# Designing a minibinder for a DUF2249 protein, change by change

The target is a DUF2249 domain-containing protein from Campylobacterales.

Target sequence: MGATSPSTCRKDENTLKDIEILKLDVRGLNHPEPLERSVQLMKQLHDTNCMHLHIHRYPQPLLMIAKRHGFRFEALENSKGEWHILFTKNQNLDLKAILQELGDV

Starting binder sequence: NNLSLDETLRDTWVLVDILWAFREWLRYGSERARRRKERLRRRHAGVVERHRDELAEFERNIERRIQ

Computed backbone of the complex, before any changes:
Amino acid sequence: MGATSPSTCRKDENTLKDIEILKLDVRGLNHPEPLERSVQLMKQLHDTNCMHLHIHRYPQPLLMIAKRHGFRFEALENSKGEWHILFTKNQNLDLKAILQELGDV
Amino acid sequence: NNLSLDETLRDTWVLVDILWAFREWLRYGSERARRRKERLRRRHAGVVERHRDELAEFERNIERRIQ
């Protein structure tokens, strides 16, 4: 009794679902850790991944760094008053949609 | 503006320190925080000048939220 997996082409995969999400939670950390860890992880960003930052306070200086260095981002405040921010170098990602799927946990 | 990401990060560490002192001064009237803010600005005058417009914007946003 040999069940064989169907030989199926995977070329029609949704490219949004192929994006790797690098998660970074900096809640409870003191300056300069949130800033430094965020920037170090941003150095790993390419077209096929994004960074999901979870932080207690809206990070104005970090977002200025991101804007200055060509990163796209979107931010969402959850029901607990915490911030979830996605960063990417990919010009085609719908960051709001991804963030809505990831948010409020 | 041709700073690397690492150079921008190091400058931003200074800016955050200045903003924390600025916030403490505005929120609590701390003379110690006011003097610290002024000392940081003098010690890091090059950083402050490189990011003059951004620092001013950050300070305005803090003032807006504390009011």
């Amino acid at each position: 009794m040999g069940a064989t997996s169907p030989s199926t082409c995977r070329k029609d995969e949704n490219t949004l679902k192929d994006i790797e999400i690098l998660k970074l939670d900096v809640r409870g950390l003191n300056h300069p850790e949130p800033l430094e860890r965020s920037v170090q992880l941003m150095k790993q960003l390419h077209d096929t991944n994004c960074m999901h930052l979870h932080i207690h306070r809206y990070p104005q200086p970090l977002l200025m760094i991101a804007k200055r260095h060509g990163f796209r981002f979107e931010a969402l405040e959850n029901s607990k008053g915490e911030w979830h921010i996605l960063f990417t170098k990919n010009q085609n990602l719908d960051l709001k949609a991804i963030l809505q799927e990831l948010g409020d946990v | 503006n041709n700073l690397s990401l690492d150079e921008t990060l190091r400058d931003t560490w200074v800016l955050v320190d200045i903003l924390w002192a600025f916030r403490e001064w505005l929120r609590y009237g701390s003379e110690r925080a006011r003097r610290r803010k002024e000392r940081l600005r003098r010690r890091h005058a090059g950083v402050v000048e490189r990011h003059r417009d951004e620092l001013a914007e950050f300070e305005r946003n803090i003032e807006r939220r504390i009011q």

All structures and binding outcomes here are computed predictions, not laboratory measurements.

## 1. E54D

Q: In the binder's third helix, E54 rests against target M64 and forms a salt bridge with target R68. What does shortening it with E54D do?

A: Predicted binding is greatly improved, and this candidate becomes the incumbent, the design that further changes build on. D54 keeps both contacts. Binder W13 gains a backbone hydrogen bond to target H31 but stops packing against target E36, and binder R23 meets target R57. The shorter acid may let the whole binder settle differently.

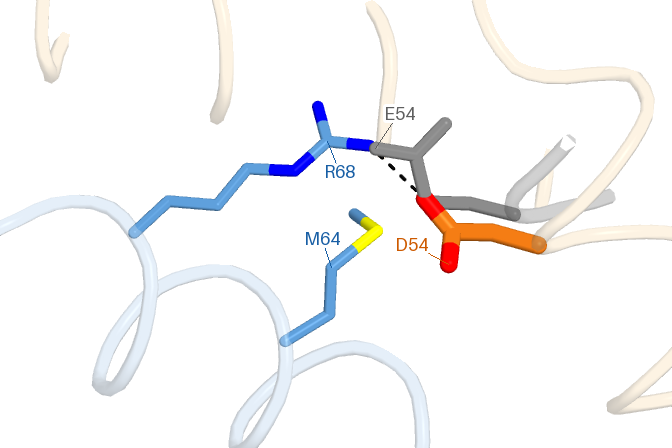
E54D beside target M64 and R68, with the old side chain gray, the new one orange and target residues blue. The close-ups each come from a single predicted structure, whose polar contacts are dashed; the text goes by what most predictions agree on, which may be fewer bonds.

## 2. N61Q

Q: N61, also in helix 3, lies against target Q60 and hydrogen-bonds to it. How does the longer amide of N61Q fare?

A: It ranks far lower, and the binder cannot be placed reliably. The extra carbon may misalign the hydrogen bond.

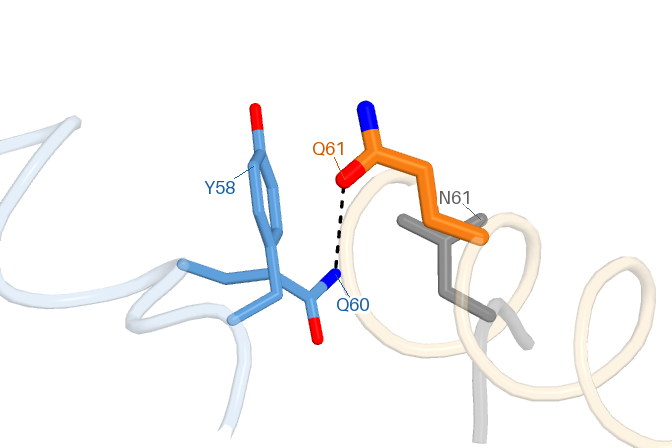
N61Q near target Y58 and Q60.

## 3. L3H

Q: Binder loop residue L3 only grazes target H69. Does L3H matter?

A: It is predicted to be strongly deleterious, leaving no dependable binding arrangement. Leucine's faint contact does not explain why.

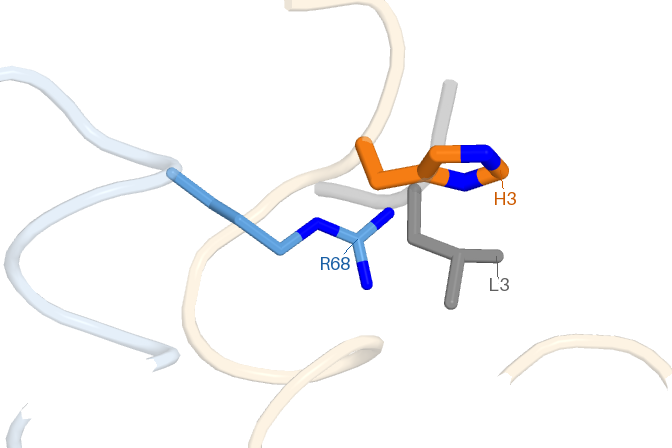
L3H near target R68.

## 4. D17V

Q: D17, in binder helix 1, brushes target H31. What happens when D17V removes its charge?

A: Predicted binding is sharply reduced, and the binder's position becomes uncertain. A polar group may be needed beside the histidine, though so light a contact is thin evidence.

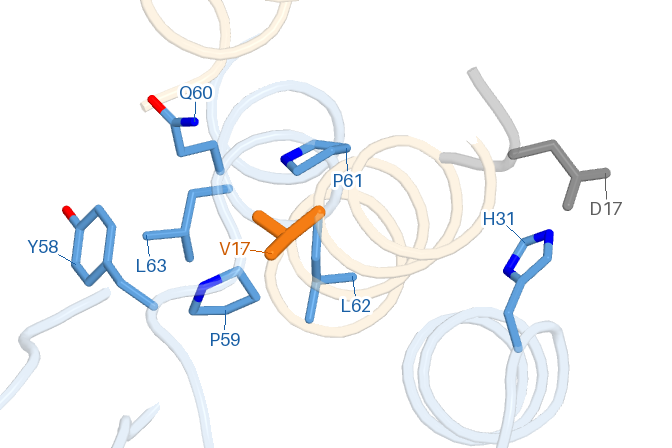
D17V, overlaid on the incumbent's pose, with target H31 and Y58 through L63.

## 5. T8L+L9N

Q: In helix 1, T8 touches and hydrogen-bonds to target H69, while L9 nestles against target L35 and V39. What if T8L+L9N swaps their polar and nonpolar characters?

A: The pair is expected to hurt badly. No trustworthy complex emerges. Leucine's side chain cannot hydrogen-bond and asparagine suits a greasy patch poorly, so either could be responsible.

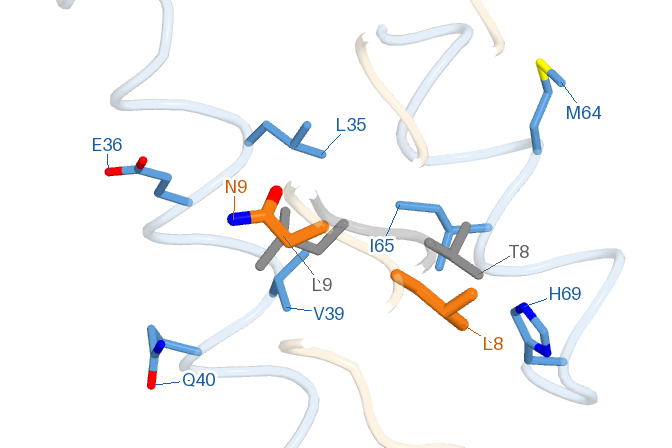
T8L+L9N among target L35, V39, I65 and H69.

## 6. D6S+T8S

Q: Helix 1 also pairs D6 with target K43 in a salt bridge, near T8's hydrogen bond to target H69. What comes of two serines, D6S+T8S?

A: This candidate ranks much lower, without a reliable placement. Losing the charge at position 6, the methyl group at position 8, or both may be the cause.

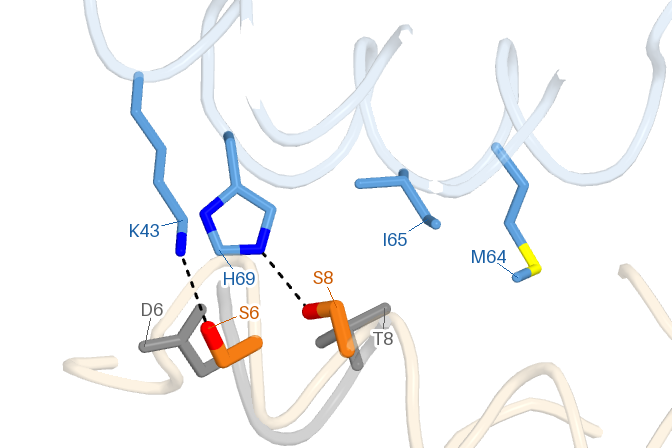
D6S+T8S with target K43, M64, I65 and H69.

## 7. F58N

Q: F58 in helix 3 lays its ring across target Q60, P61 and M64. How does F58N compare?

A: It is predicted to impair binding severely, and the docking becomes unclear. A small polar amide probably cannot replace the ring's broad nonpolar surface.

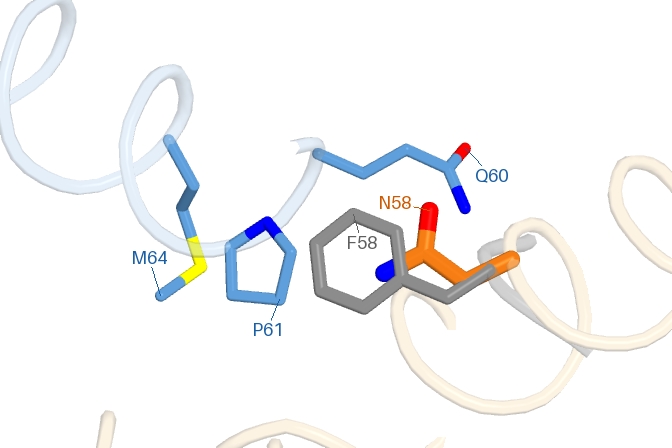
F58N, overlaid on the incumbent's pose, with target Q60, P61 and M64.

## 8. L3R

Q: Back in the binder's loop, L3 skims target H69. What does a positive charge, L3R, do?

A: Predicted binding is essentially unchanged, and the incumbent keeps L3. Arginine makes the same glancing contact. Leucine thus appears dispensable, which leaves the histidine result unexplained.

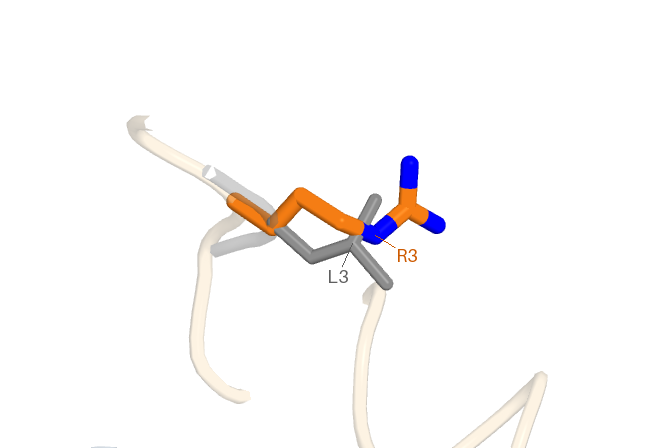
L3R, with no target residue close enough to draw.

## 9. V16E

Q: V16 in helix 1 sits against target H31 and P61. How does an acid, V16E, fare here?

A: It ranks far lower. E16 keeps both neighbors, and binder W13, D17 and L19 gain contacts with target E36, H31 and P61, respectively, while binder T12 loses target L35. The cost of partly burying a charge probably outweighs those gains.

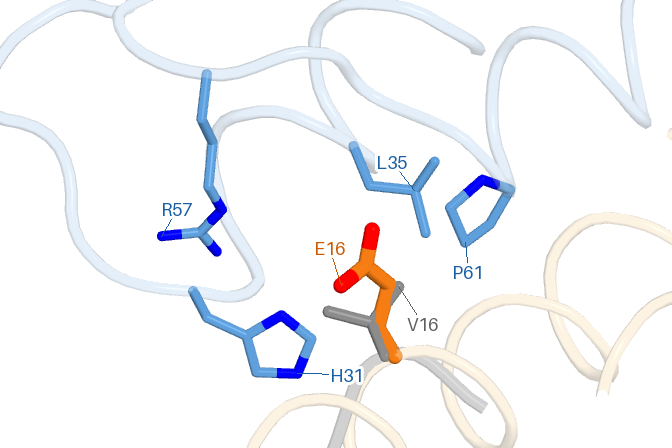
V16E among target H31, L35, R57 and P61.

## 10. L5F+F58M

Q: L5 in helix 1 contacts target V39, K43 and H69, while binder F58 covers target Q60, P61 and M64. What if L5F+F58M adds one ring and removes another?

A: The combination is predicted to be highly deleterious. F5 additionally reaches target I65 and F71. M58 gains a backbone hydrogen bond to target Q60 but loses target M64, and the contacts gained with E54D disappear. Either change may shift the binder's seating.

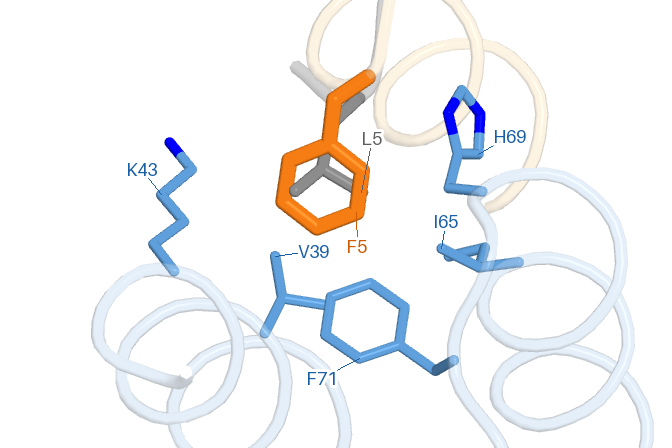
L5F with target V39, K43, I65, H69 and F71.

## 11. D17M+F58D

Q: Binder D17 lightly meets target H31, and binder F58 spans target Q60, P61 and M64. What follows when D17M+F58D moves an acid from helix 1 to helix 3?

A: Predicted binding is greatly reduced, with no convincing arrangement of the partners. This echoes the single changes at both positions, so both may contribute.

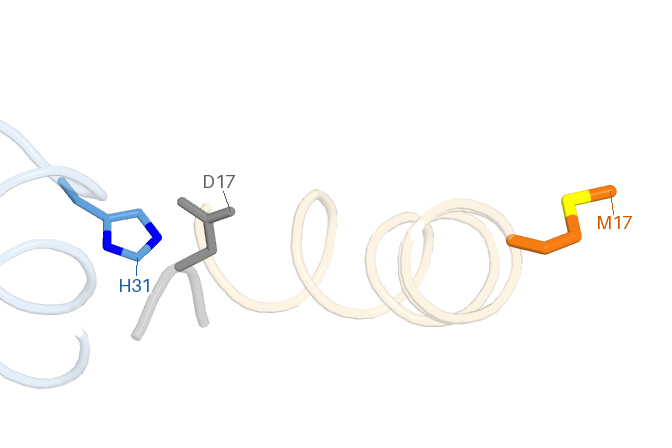
D17M, overlaid on the incumbent's pose, beside target H31.

## 12. W13K

Q: W13 in helix 1 leans on target H31, P32 and L35, with a hydrogen bond to target E36 and a backbone one to H31. What does W13K do?

A: It is predicted to improve binding and joins E54D in the incumbent. K13 gives up L35, keeps the H31 and P32 contacts, and lies along E36, forming a salt bridge. Binder L9 also reaches E36. Lysine's carbon chain likely preserves enough packing while its charge complements the acid.

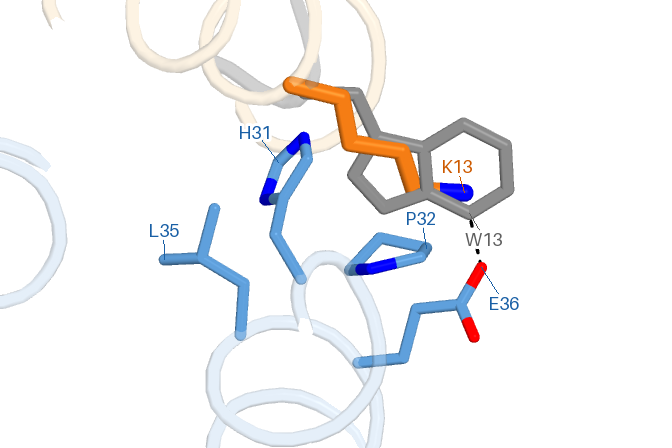
W13K with target H31, P32, L35 and E36.

## 13. L19P

Q: L19 in helix 1 has only marginal contact with target P61. What is the effect of L19P?

A: It is expected to hurt considerably. P19 makes no consistent target contact, although binder L5 picks up target F71. Proline lacks a backbone hydrogen-bond donor and probably disrupts the helix.

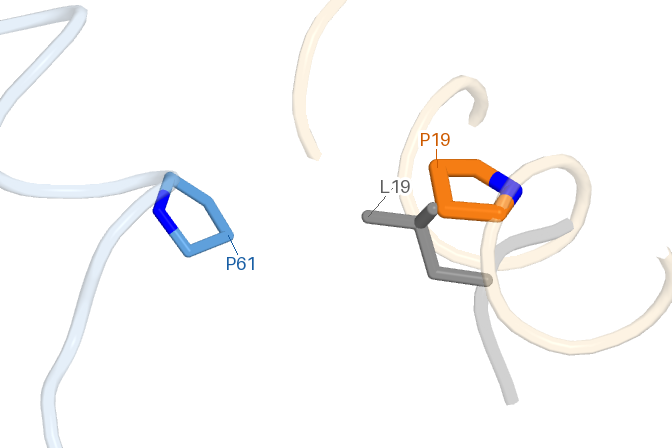
L19P near target P61.

## 14. K13L+N61Q

Q: Binder K13 engages target H31, P32 and E36, while binder N61 now simply rests on target Q60. Where does K13L+N61Q rank?

A: It ranks lower. L13 touches target H31, P32 and L35 but lacks the salt bridge and backbone hydrogen bond. Q61 scarcely reaches Q60, and binder T12 loses target L35. Both changes plausibly contribute.

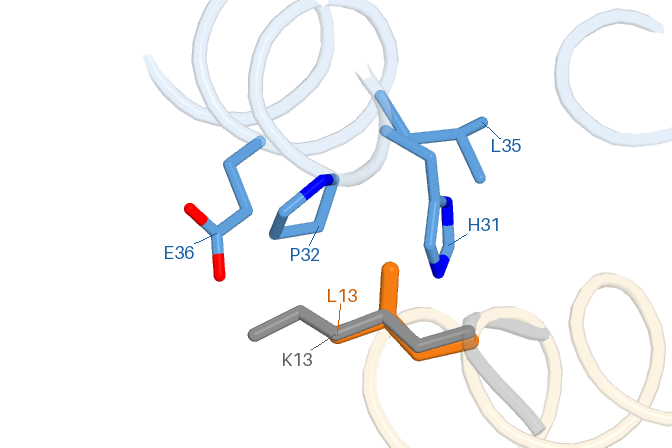
K13L with target H31, P32, L35 and E36.

## 15. R50F

Q: R50 in helix 3 just brushes target R68, another positive residue. How does the uncharged R50F fare?

A: Predicted binding is reduced. F50 finds no lasting partner, binder T12 loses target L35, and binder K13 loses its backbone hydrogen bond to target H31. These helix 1 losses suggest an indirect effect.

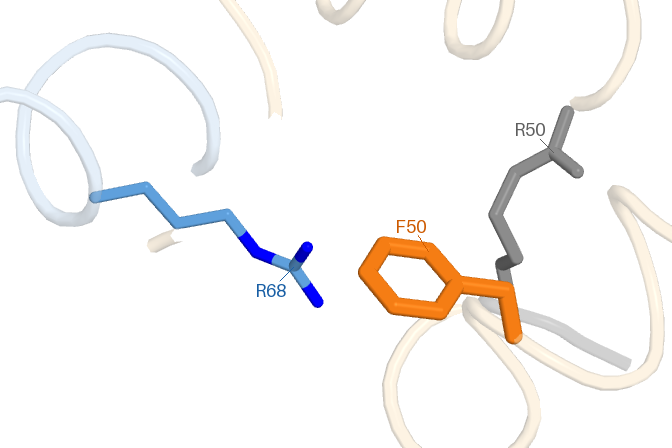
R50F near target R68.

## 16. V16L+N61F

Q: Binder V16 meets target H31 and P61, and binder N61 meets target Q60. What does enlarging both with V16L+N61F do?

A: It is predicted to impair binding greatly. Both keep their partners and L16 adds target L35, but binder L9, T12 and K13 lose packing against target E36, M64 and H31, respectively. Extra bulk at either site may displace helix 1.

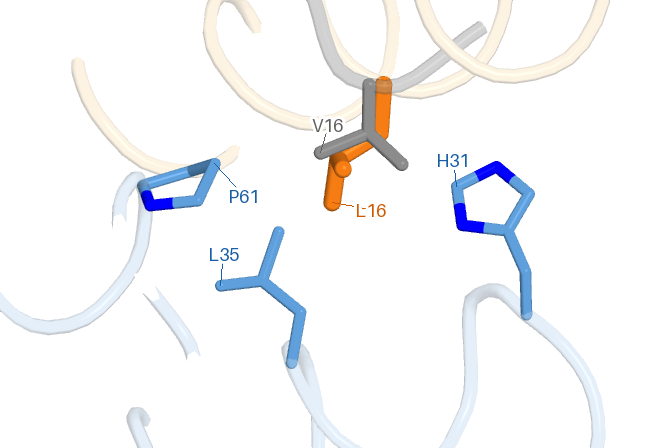
V16L among target H31, L35 and P61.

## 17. L5Y+H51T

Q: Binder L5 tucks against target V39, K43 and H69, while H51 in helix 3 hydrogen-bonds to target R68. What about L5Y+H51T?

A: The candidate ranks far lower. Y5 adds target F71, but T51 has no stable target contact. Binder T8 loses its hydrogen bond to target H69, and binder T12 loses target M64. Tyrosine's bulk or threonine's short reach could be responsible.

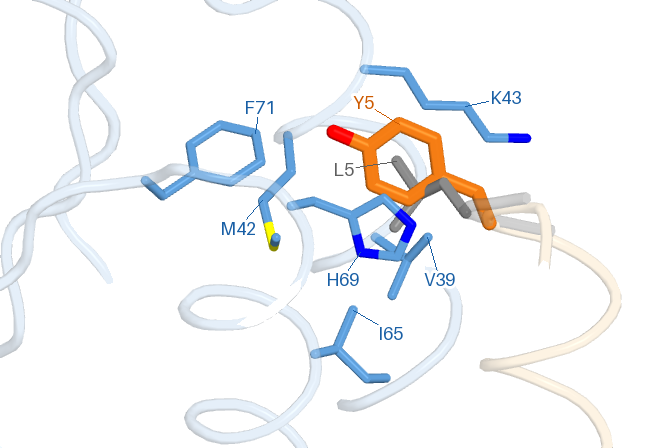
L5Y with target V39, K43, H69 and F71.

## 18. W20M+R65E

Q: W20 in helix 1 grazes target H31 and R57, and R65 in helix 3 skims target Y58. How does W20M+R65E compare?

A: The pair is predicted to be beneficial, and both changes enter the incumbent. M20 settles against target H31, while E65 forms a salt bridge with target R57. Flexible methionine may fit more easily, and the charge reversal likely suits the arginine, but their contributions cannot be separated.

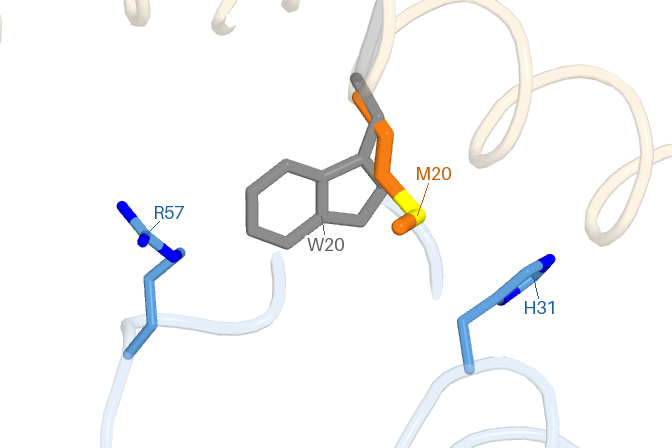
W20M beside target H31 and R57.

## The resulting design

The best design overall is candidate 18, which carries W13K+W20M+E54D+R65E and ranks far higher than the start, with a confidently predicted interface.

Final binder sequence: NNLSLDETLRDTKVLVDILMAFREWLRYGSERARRRKERLRRRHAGVVERHRDDLAEFERNIEREIQ

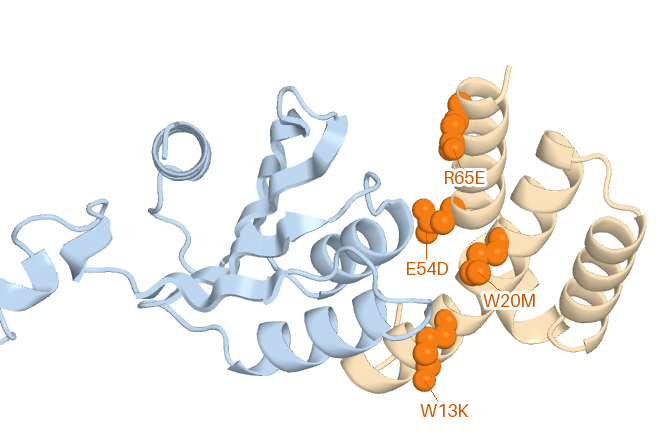
The final complex, with the target pale blue, the binder pale orange and side chains that differ from the start as orange spheres.

## What this target wants

The predictions favor modestly sized side chains along binder helix 1. L5, L9, T12 and V16 cover a nonpolar surface formed by target L35, V39, P61, M64 and I65. In helix 3 they favor the aromatic ring of F58 over target Q60, P61 and M64; every candidate replacing it ranks far lower.

Around this core, they favor complementary charges: binder D6, K13, D54 and E65 pair with target K43, E36, R68 and R57, respectively. Single changes support lysine at 13 and the shorter acid at 54, whereas E65 is supported only together with M20. Binder T8, D17, H51 and N61 add hydrogen bonds to target H69, H31, R68 and Q60, in that order.

In the binder, the predictions argue against an acid at 16, a small polar residue at 58 and proline at 19, as well as L3H, D17V, R50F and N61Q. Larger residues at 5 and 16 also look unfavorable, though they appear only in paired changes. Extra contacts alone do not guarantee better predicted binding, and a residue that hardly meets the target is not necessarily free to change.